# Designing a minibinder against a recombinase family protein from Cyanophyceae

Target sequence: MQRRVVGYARVNADDKHSLNLQISQLEDAGATQVLSDIGSGMSKERAGLNRLLDLIEADQVKEVVVTRIDRLSRSLIQLQPLFNVCQGKEVAIKVLNRDVLLF

Starting binder: SNFFPVNMSKELALHFLREFQEKKGVEITSSMTISEFIEIVKKNLGDNRYMIAVLLAGFQDFVEEKAEEAEEQQ

The predicted pose of the binder on its target:
Amino acid sequence: MQRRVVGYARVNADDKHSLNLQISQLEDAGATQVLSDIGSGMSKERAGLNRLLDLIEADQVKEVVVTRIDRLSRSLIQLQPLFNVCQGKEVAIKVLNRDVLLF
Amino acid sequence: SNFFPVNMSKELALHFLREFQEKKGVEITSSMTISEFIEIVKKNLGDNRYMIAVLLAGFQDFVEEKAEEAEEQQ
């Protein structure tokens, strides 16, 4: 099976509008599947993130897309396993929000 | 175009650098070269391009802050 682009979305609270905005942005960027979580970027209970790791380990992912890196985590230690598996499986990590808005 | 594999705010980049220093018990100084900093990251976290990119962003912001502080002291 062809490896695919997978998006990951996260909101701190059950805010369907904000979550749907992220999902739409990720789909526009080429994600054919979007996994998601509701909870803090420091939370250890991340079912969507764990499913993402499983897909990467199964060689089904060529690229992970997020709107911001802190959607994945705000903890360097939590990011390390993901970054290790992505490098080992040659999975690119694409972050869409590249610039700071100026006023 | 894609100059960095990972974009993030200055606040987040400095947060990751501080976490690195605390968790690994290393001291990062603004006088270090980029090469010296990268070797410290590799020694403590392994040769991972994403970890290096995240922490290098924080290091560059840190060096910039120290340079601005030095100018203000003149």

Nothing here is measured in a laboratory: all structures and effects on binding are a model's predictions.

## Around target Leu76

Q: Binder Leu45, in helix 2, only grazes target Leu76 and Gln80. What does Leu45→Met do?

A: The mutant ranks better and becomes the working design. Met45 packs against both target residues, and binder Asn7 gains contact with target Asn97. The longer, flexible side chain probably fills space that leucine cannot reach.

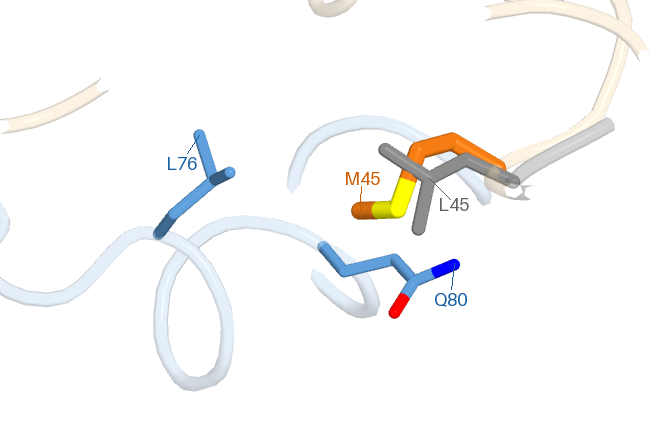
Leu45→Met beside target Leu76 and Gln80, with the old side chain gray, the new one orange and target residues blue. Only one of the repeated predictions is pictured each time, with dashes for its possible hydrogen bonds; the text goes by what most predictions agree on, which may be fewer bonds.

Q: Binder Glu19, in helix 1, hydrogen-bonds to target Ser75 and the backbone of target Leu76 and Ile77. What follows from Glu19→Lys?

A: Predicted binding is weaker, so Glu19 stays. Lysine merely brushes target Leu76, and the binder shifts. A carboxylate can accept hydrogen bonds from backbone NH groups and lysine cannot, which likely explains the loss.

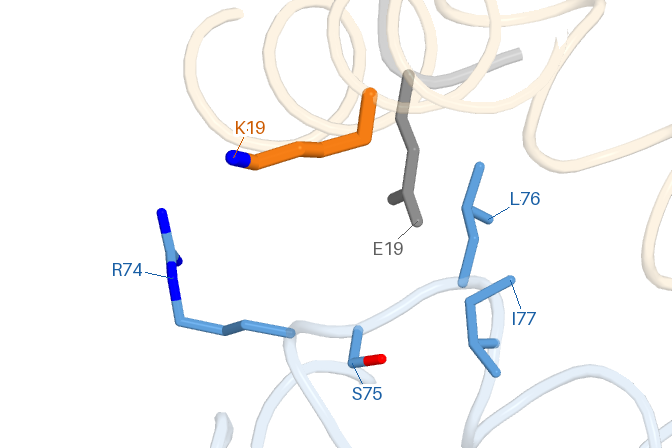
Glu19→Lys beside target Ser75, Leu76 and Ile77.

## The target's Phe83 patch and its surroundings

Q: Binder Met8 touches target Ile69, binder Phe20 touches target Leu76, and binder Tyr50 and Val54 meet target Phe83. How do Met8→His, Phe20→Pro, Tyr50→Val and Val54→Ala fare together?

A: The mutant ranks far worse and is dropped. It has no reliably predicted placement on the target. Lost hydrophobic bulk and a proline within helix 1 are both plausible causes.

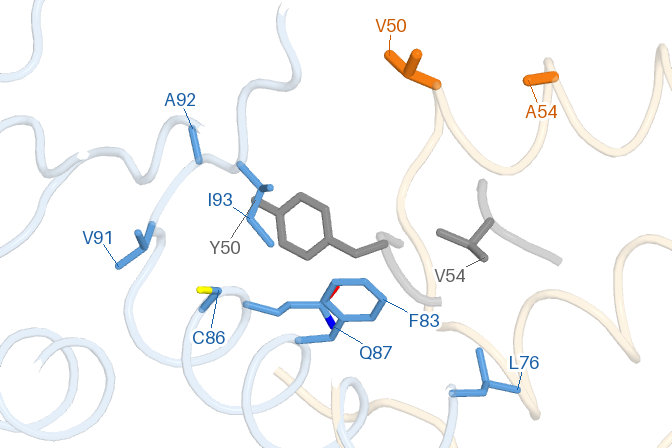
Tyr50→Val and Val54→Ala, overlaid on the working design's pose near target Phe83 and Ile93.

Q: In the binder, Phe4 rests on target Ile93 and Val95, His15 bonds to target Arg74's backbone, and Asn48 and Met51 contact target Phe83. What about Phe4→Val, His15→Glu, Asn48→Leu and Met51→Asp?

A: Predicted affinity falls sharply, and none is kept. The model cannot place this binder with confidence. Putting aspartate's charge against a hydrophobic surface may be costly, though any of the changes could contribute.

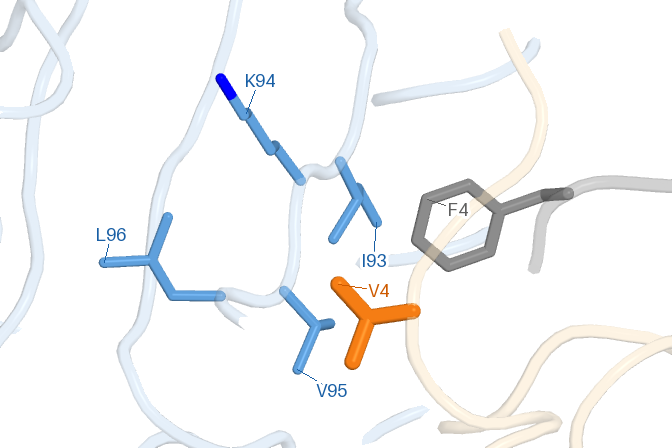
Phe4→Val, overlaid on the working design's pose near target Ile93 and Val95.

Q: Binder Arg49 bonds through its backbone to target Gln87, while binder Thr33, Ile34 and Ala67 make no lasting target contact. What comes of Thr33→Ser, Ile34→Val, Arg49→Lys and Ala67→Glu?

A: The ranking is about the same, and the working design stands. Lys49 keeps the bond, which needs no particular side chain, and the others remain off the interface.

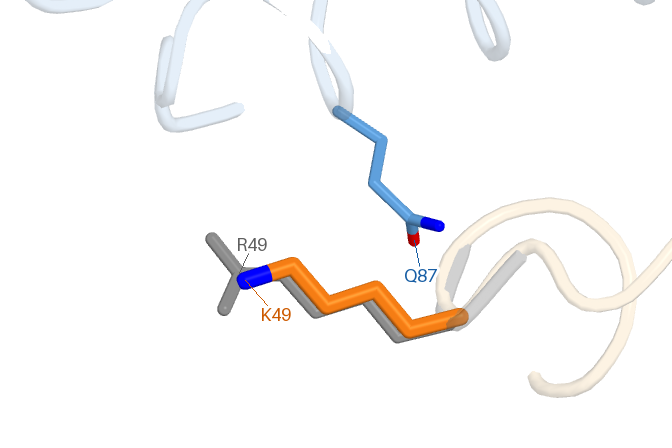
Arg49→Lys beside target Gln87.

Q: Binder Leu55 lies against target Leu76. What if Leu55→Tyr joins Phe4→Leu, Glu19→Leu and Arg49→Leu, at positions touching target Ile93, Ser75 and Gln87 respectively?

A: Predicted binding is much weaker, and the mutant is discarded. No dependable pose emerges. Leucine cannot make Glu19's hydrogen bonds and tyrosine may crowd the interface, but their effects cannot be separated.

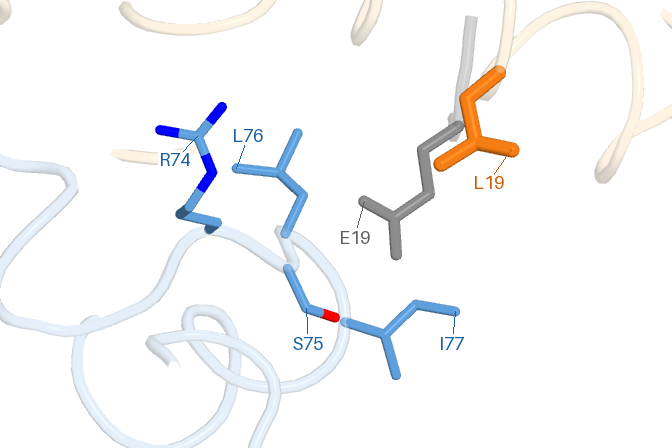
Glu19→Leu beside target Ser75, Leu76 and Ile77.

Q: Binder His15, Glu19 and Asn48 hydrogen-bond to target Arg74, Ser75 and Asn84 respectively, and binder Phe4 touches target Val95. Where do Phe4→Tyr, His15→Phe, Glu19→Tyr and Asn48→Gln lead?

A: This mutant ranks far worse and is set aside. Its placement is uncertain, perhaps because several hydrogen-bonding groups are removed or displaced at once, and such bonds demand precise geometry.

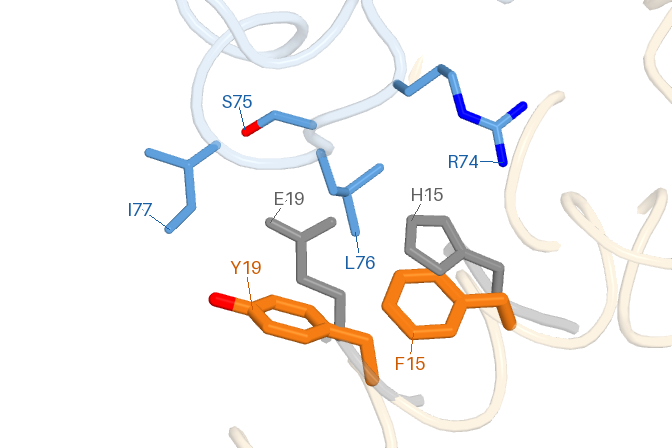
Glu19→Tyr and His15→Phe beside target Arg74 through Ile77.

Q: Binder Tyr50, in helix 3, sits against target Phe83, Cys86, Gln87 and Ile93 and bonds to target Val91's backbone. What does Tyr50→Met do?

A: Predicted affinity holds roughly level, and Tyr50 stays. Methionine touches target Phe83, Ile93 and Leu101, while binder Asn48 loses contact with target Gln87. Hydrophobic packing here seems to matter more than the hydrogen bond.

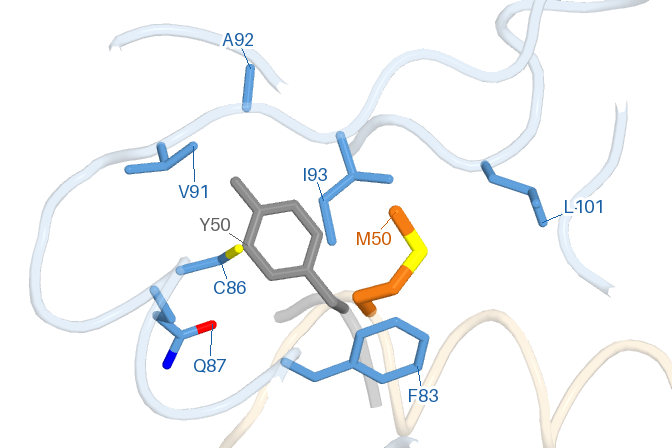
Tyr50→Met among target Phe83, Val91, Ile93 and Leu101.

## Binder helix 1 and the target's Arg74 loop

Q: Binder Glu11 forms a salt bridge with target Arg74, which binder Leu12 and Phe16 also touch; binder Phe4 meets target Ile93. How do Phe4→Leu, Glu11→Ile, Leu12→Ile and Phe16→Leu fare?

A: Predicted binding is weaker, so none carries forward. Leu4 and Ile11 disengage, and Ile12 and Leu16 keep their other contacts but lose target Arg74. The looser hold on that arginine may be part of the cost.

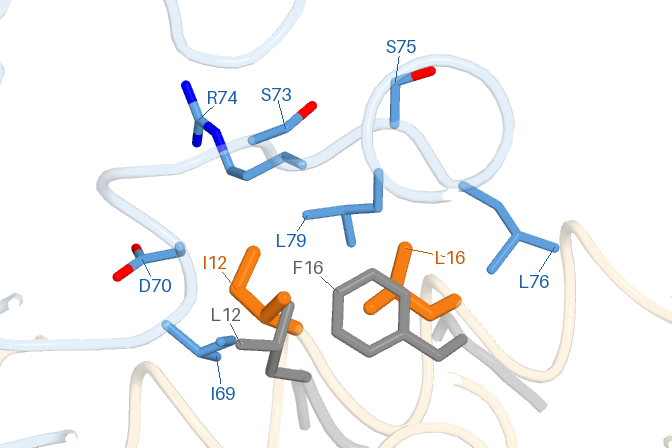
Phe16→Leu and Leu12→Ile near target Asp70, Arg74 and Leu79.

Q: Binder Phe16 contacts target Arg74, Ser75, Leu76 and Leu79, while binder Pro5 and Ser35 have no stable target partner. What about Pro5→Glu, Phe16→Tyr and Ser35→Lys?

A: The ranking hardly moves, and the working design is unchanged. Tyr16 gives up target Ser75 but reaches target Ile69 and bonds to target Ser73's backbone; binder His15 now packs against target Arg74. The new bond may only repay the cost of taking a hydroxyl out of water.

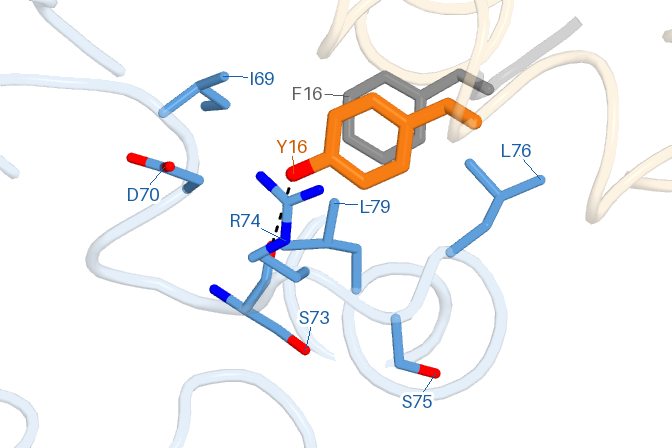
Phe16→Tyr near target Ile69, Ser73 and Arg74.

Q: Binder Glu19 bonds to target Ser75, binder Met45 touches target Leu76 and Gln80, and binder Asp47's backbone bonds to target Gln87. What follows from Glu19→Pro, Met45→Arg and Asp47→Asn?

A: Predicted affinity falls steeply, and the changes are dropped. Asn47 keeps its bond, but Arg45 offers only a backbone bond to target Gln80. The binder shifts, and its Pro19, Phe20 and Lys23 lose their contacts around target Leu76 and Ile77. Proline probably distorts helix 1 besides removing the carboxylate.

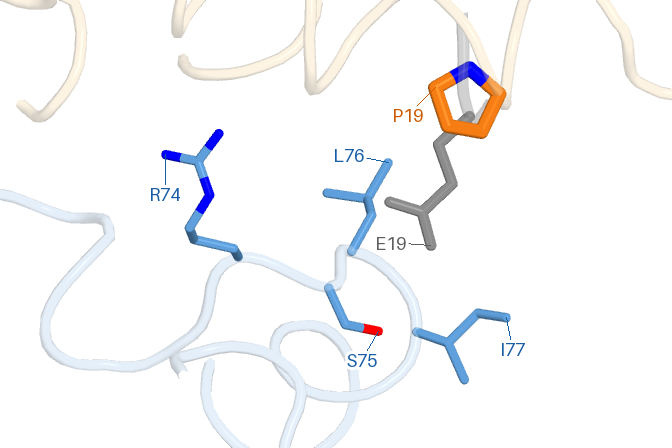
Glu19→Pro beside target Ser75, Leu76 and Ile77.

Q: Binder Leu12 lies on target Asp70 and Arg74, binder Phe16 on target Leu76, and binder Tyr50 on target Phe83. What do Leu12→Arg, Phe16→Tyr and Tyr50→His produce?

A: The mutant ranks far worse and is not kept. Arg12 forms a salt bridge with target Asp70 but sits near positive target Arg74, whose bridge to binder Glu11 disappears. Tyr16 again bonds to target Ser73, and His50 loses target Cys86 and Gln87. Charge repulsion and reduced packing could both contribute.

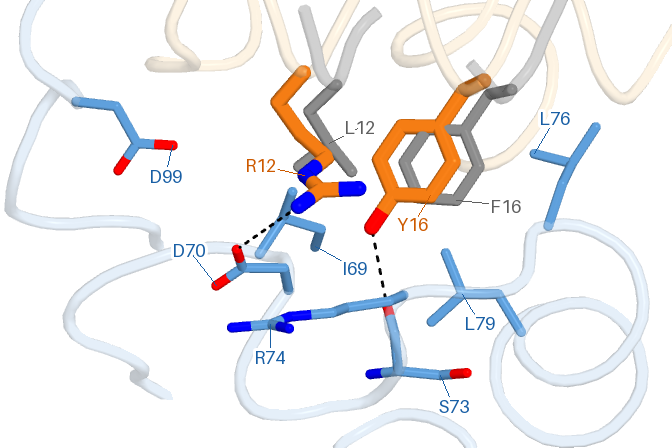
Phe16→Tyr and Leu12→Arg near target Asp70, Ser73 and Arg74.

Q: Binder Glu11 pairs with target Arg74, and binder Phe16, Glu19 and Phe20 all touch target Leu76. What happens with Glu11→Asn, Phe16→Tyr, Glu19→Ser and Phe20→Tyr?

A: Predicted binding is far weaker, leaving the working design in place. Both tyrosines still touch target Leu76, but Asn11 and Ser19 find no steady partner, and binder Leu12 loses target Arg74. Removing the glutamates is the likeliest cause.

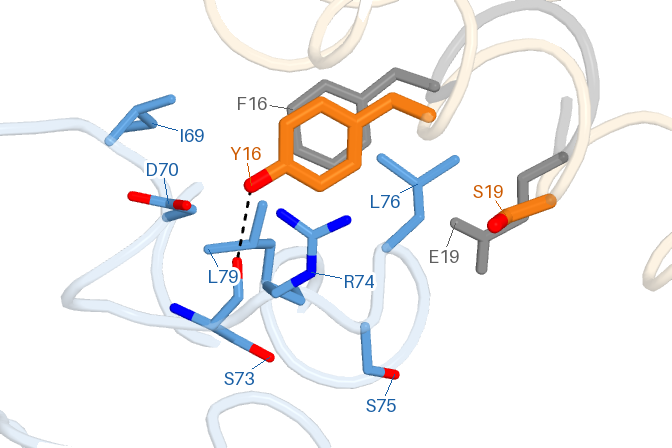
Phe16→Tyr and Glu19→Ser near target Ser73, Ser75 and Leu76.

## The binder's loops and helix 3

Q: Binder Asn48 bonds to target Asn84 and the backbone of target Phe83. Binder Phe4 touches target Ile93, and binder Glu11 and Leu12 meet target Arg74. What about Phe4→Ala, Glu11→Gly, Leu12→Tyr and Asn48→Leu?

A: This combination ranks worse and is discarded. Ala4 and Gly11 lose contact, Tyr12 keeps leucine's partners, and Leu48 simply rests on target Asn84. Binder Tyr50 gains a bond to target Ile93's backbone, apparently too little compensation.

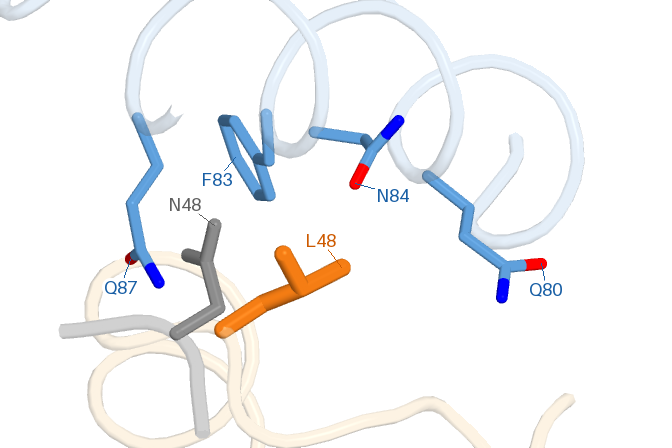
Asn48→Leu beside target Phe83, Asn84 and Gln87.

Q: Binder Val6 and Ala57 make no lasting target contact, and binder Arg49's backbone bonds to target Gln87. How do Val6→Pro, Arg49→Lys and Ala57→Glu fare?

A: Predicted affinity rises, and all three join the working design. Pro6 lightly touches target Ile69 and Val95, Lys49 keeps the bond, Glu57 stays off the interface, and binder Asn7 loses target Asn97. These contacts do not explain the gain, though proline might stiffen its loop.

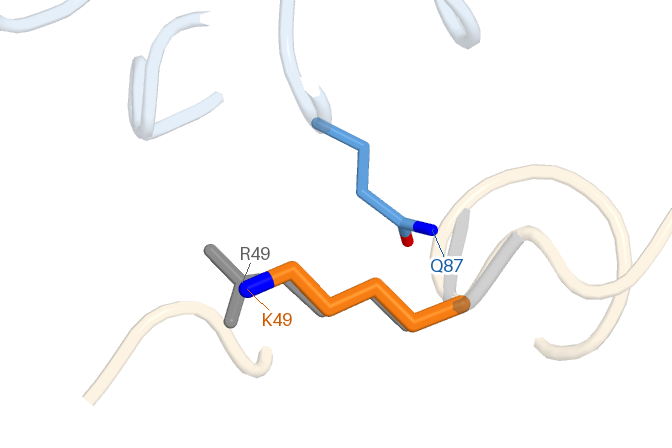
Arg49→Lys next to target Gln87.

Q: Binder Tyr50 still spans target Phe83, Cys86, Gln87 and Ile93 and bonds to target Val91. What does Tyr50→Val do alone?

A: Predicted binding is weaker, so tyrosine remains. Valine reaches only target Phe83 and Ile93, and binder Asn7, Phe16 and Val54 also lose contacts. Since methionine is tolerated here, valine is probably too short.

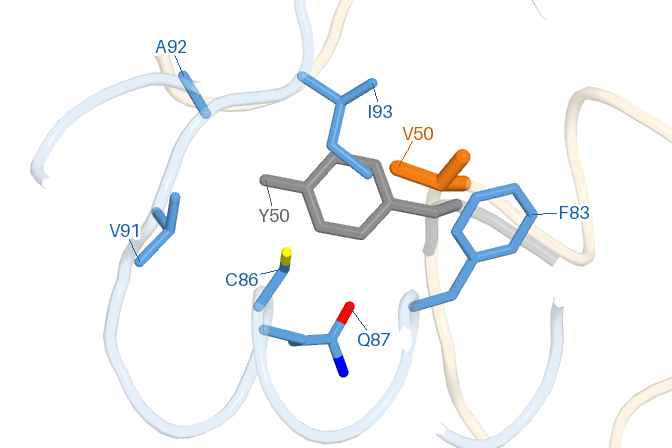
Tyr50→Val among target Phe83, Cys86, Gln87 and Ile93.

Q: Binder Pro5 grazes target Val95, binder Phe16 and Tyr50 cover the target's Leu76 and Phe83 patches, and binder Val41 has no steady target contact. What comes of Pro5→Glu, Phe16→Tyr, Val41→Thr and Tyr50→Phe?

A: The mutant ranks better and becomes the working design. Tyr16 adds target Ile69 and the bond to target Ser73's backbone, while Phe50 keeps tyrosine's packing without its hydrogen bond. Binder His15 takes over from Leu12 in packing against target Arg74. Pro5→Glu and Phe16→Tyr also appear in an earlier neutral mutant, so the gain may depend on the other changes or on the combination.

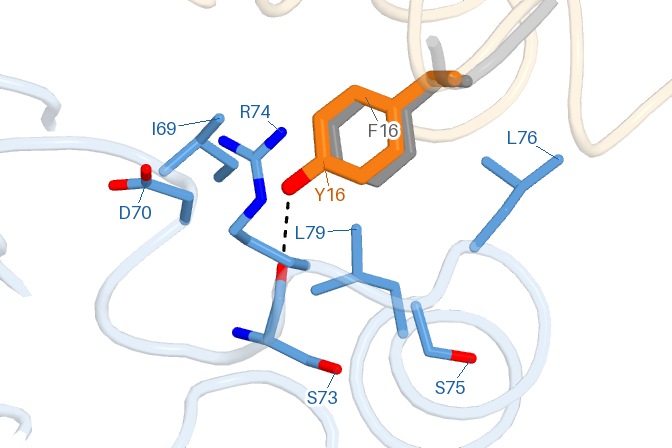
Phe16→Tyr beside target Ile69, Ser73, Arg74 and Leu76.

## The whole interface

The best design ranks far better than the start, carrying Pro5→Glu, Val6→Pro, Phe16→Tyr, Val41→Thr, Leu45→Met, Arg49→Lys, Tyr50→Phe and Ala57→Glu.

Final binder: SNFFEPNMSKELALHYLREFQEKKGVEITSSMTISEFIEITKKNMGDNKFMIAVLLEGFQDFVEEKAEEAEEQQ

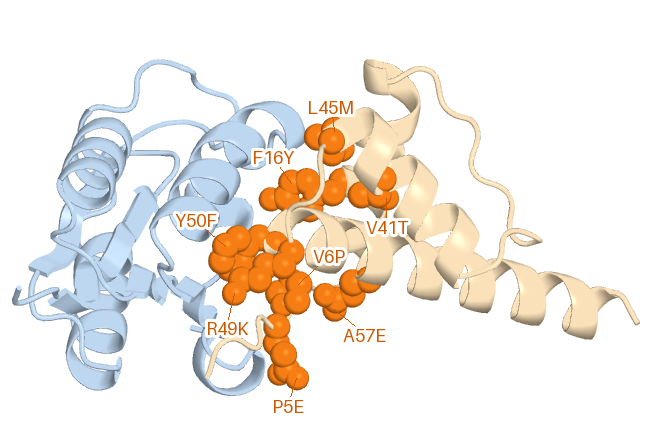
The final complex, with the target pale blue, the binder pale orange and side chains that differ from the start as orange spheres.

The predictions favor hydrophobic cover over two patches. Around target Leu76, that means aromatic rings at binder positions 16 and 20 and methionine at 45. Around target Phe83, it means a long or aromatic, largely nonpolar side chain at binder position 50, alongside Met51 and Val54.

Among the binder's polar residues, Glu19 has the clearest support, accepting hydrogen bonds from target Ser75 and the adjoining backbone. Binder Glu11, His15 and Asn48 also look worth keeping, as does Phe4 against the target's strand, though these are only ever changed in groups.

The predictions disfavor lysine at binder position 19 and a short side chain at 50. Less directly, they argue against proline within helix 1, charges on the hydrophobic patches and a positive side chain beside target Arg74.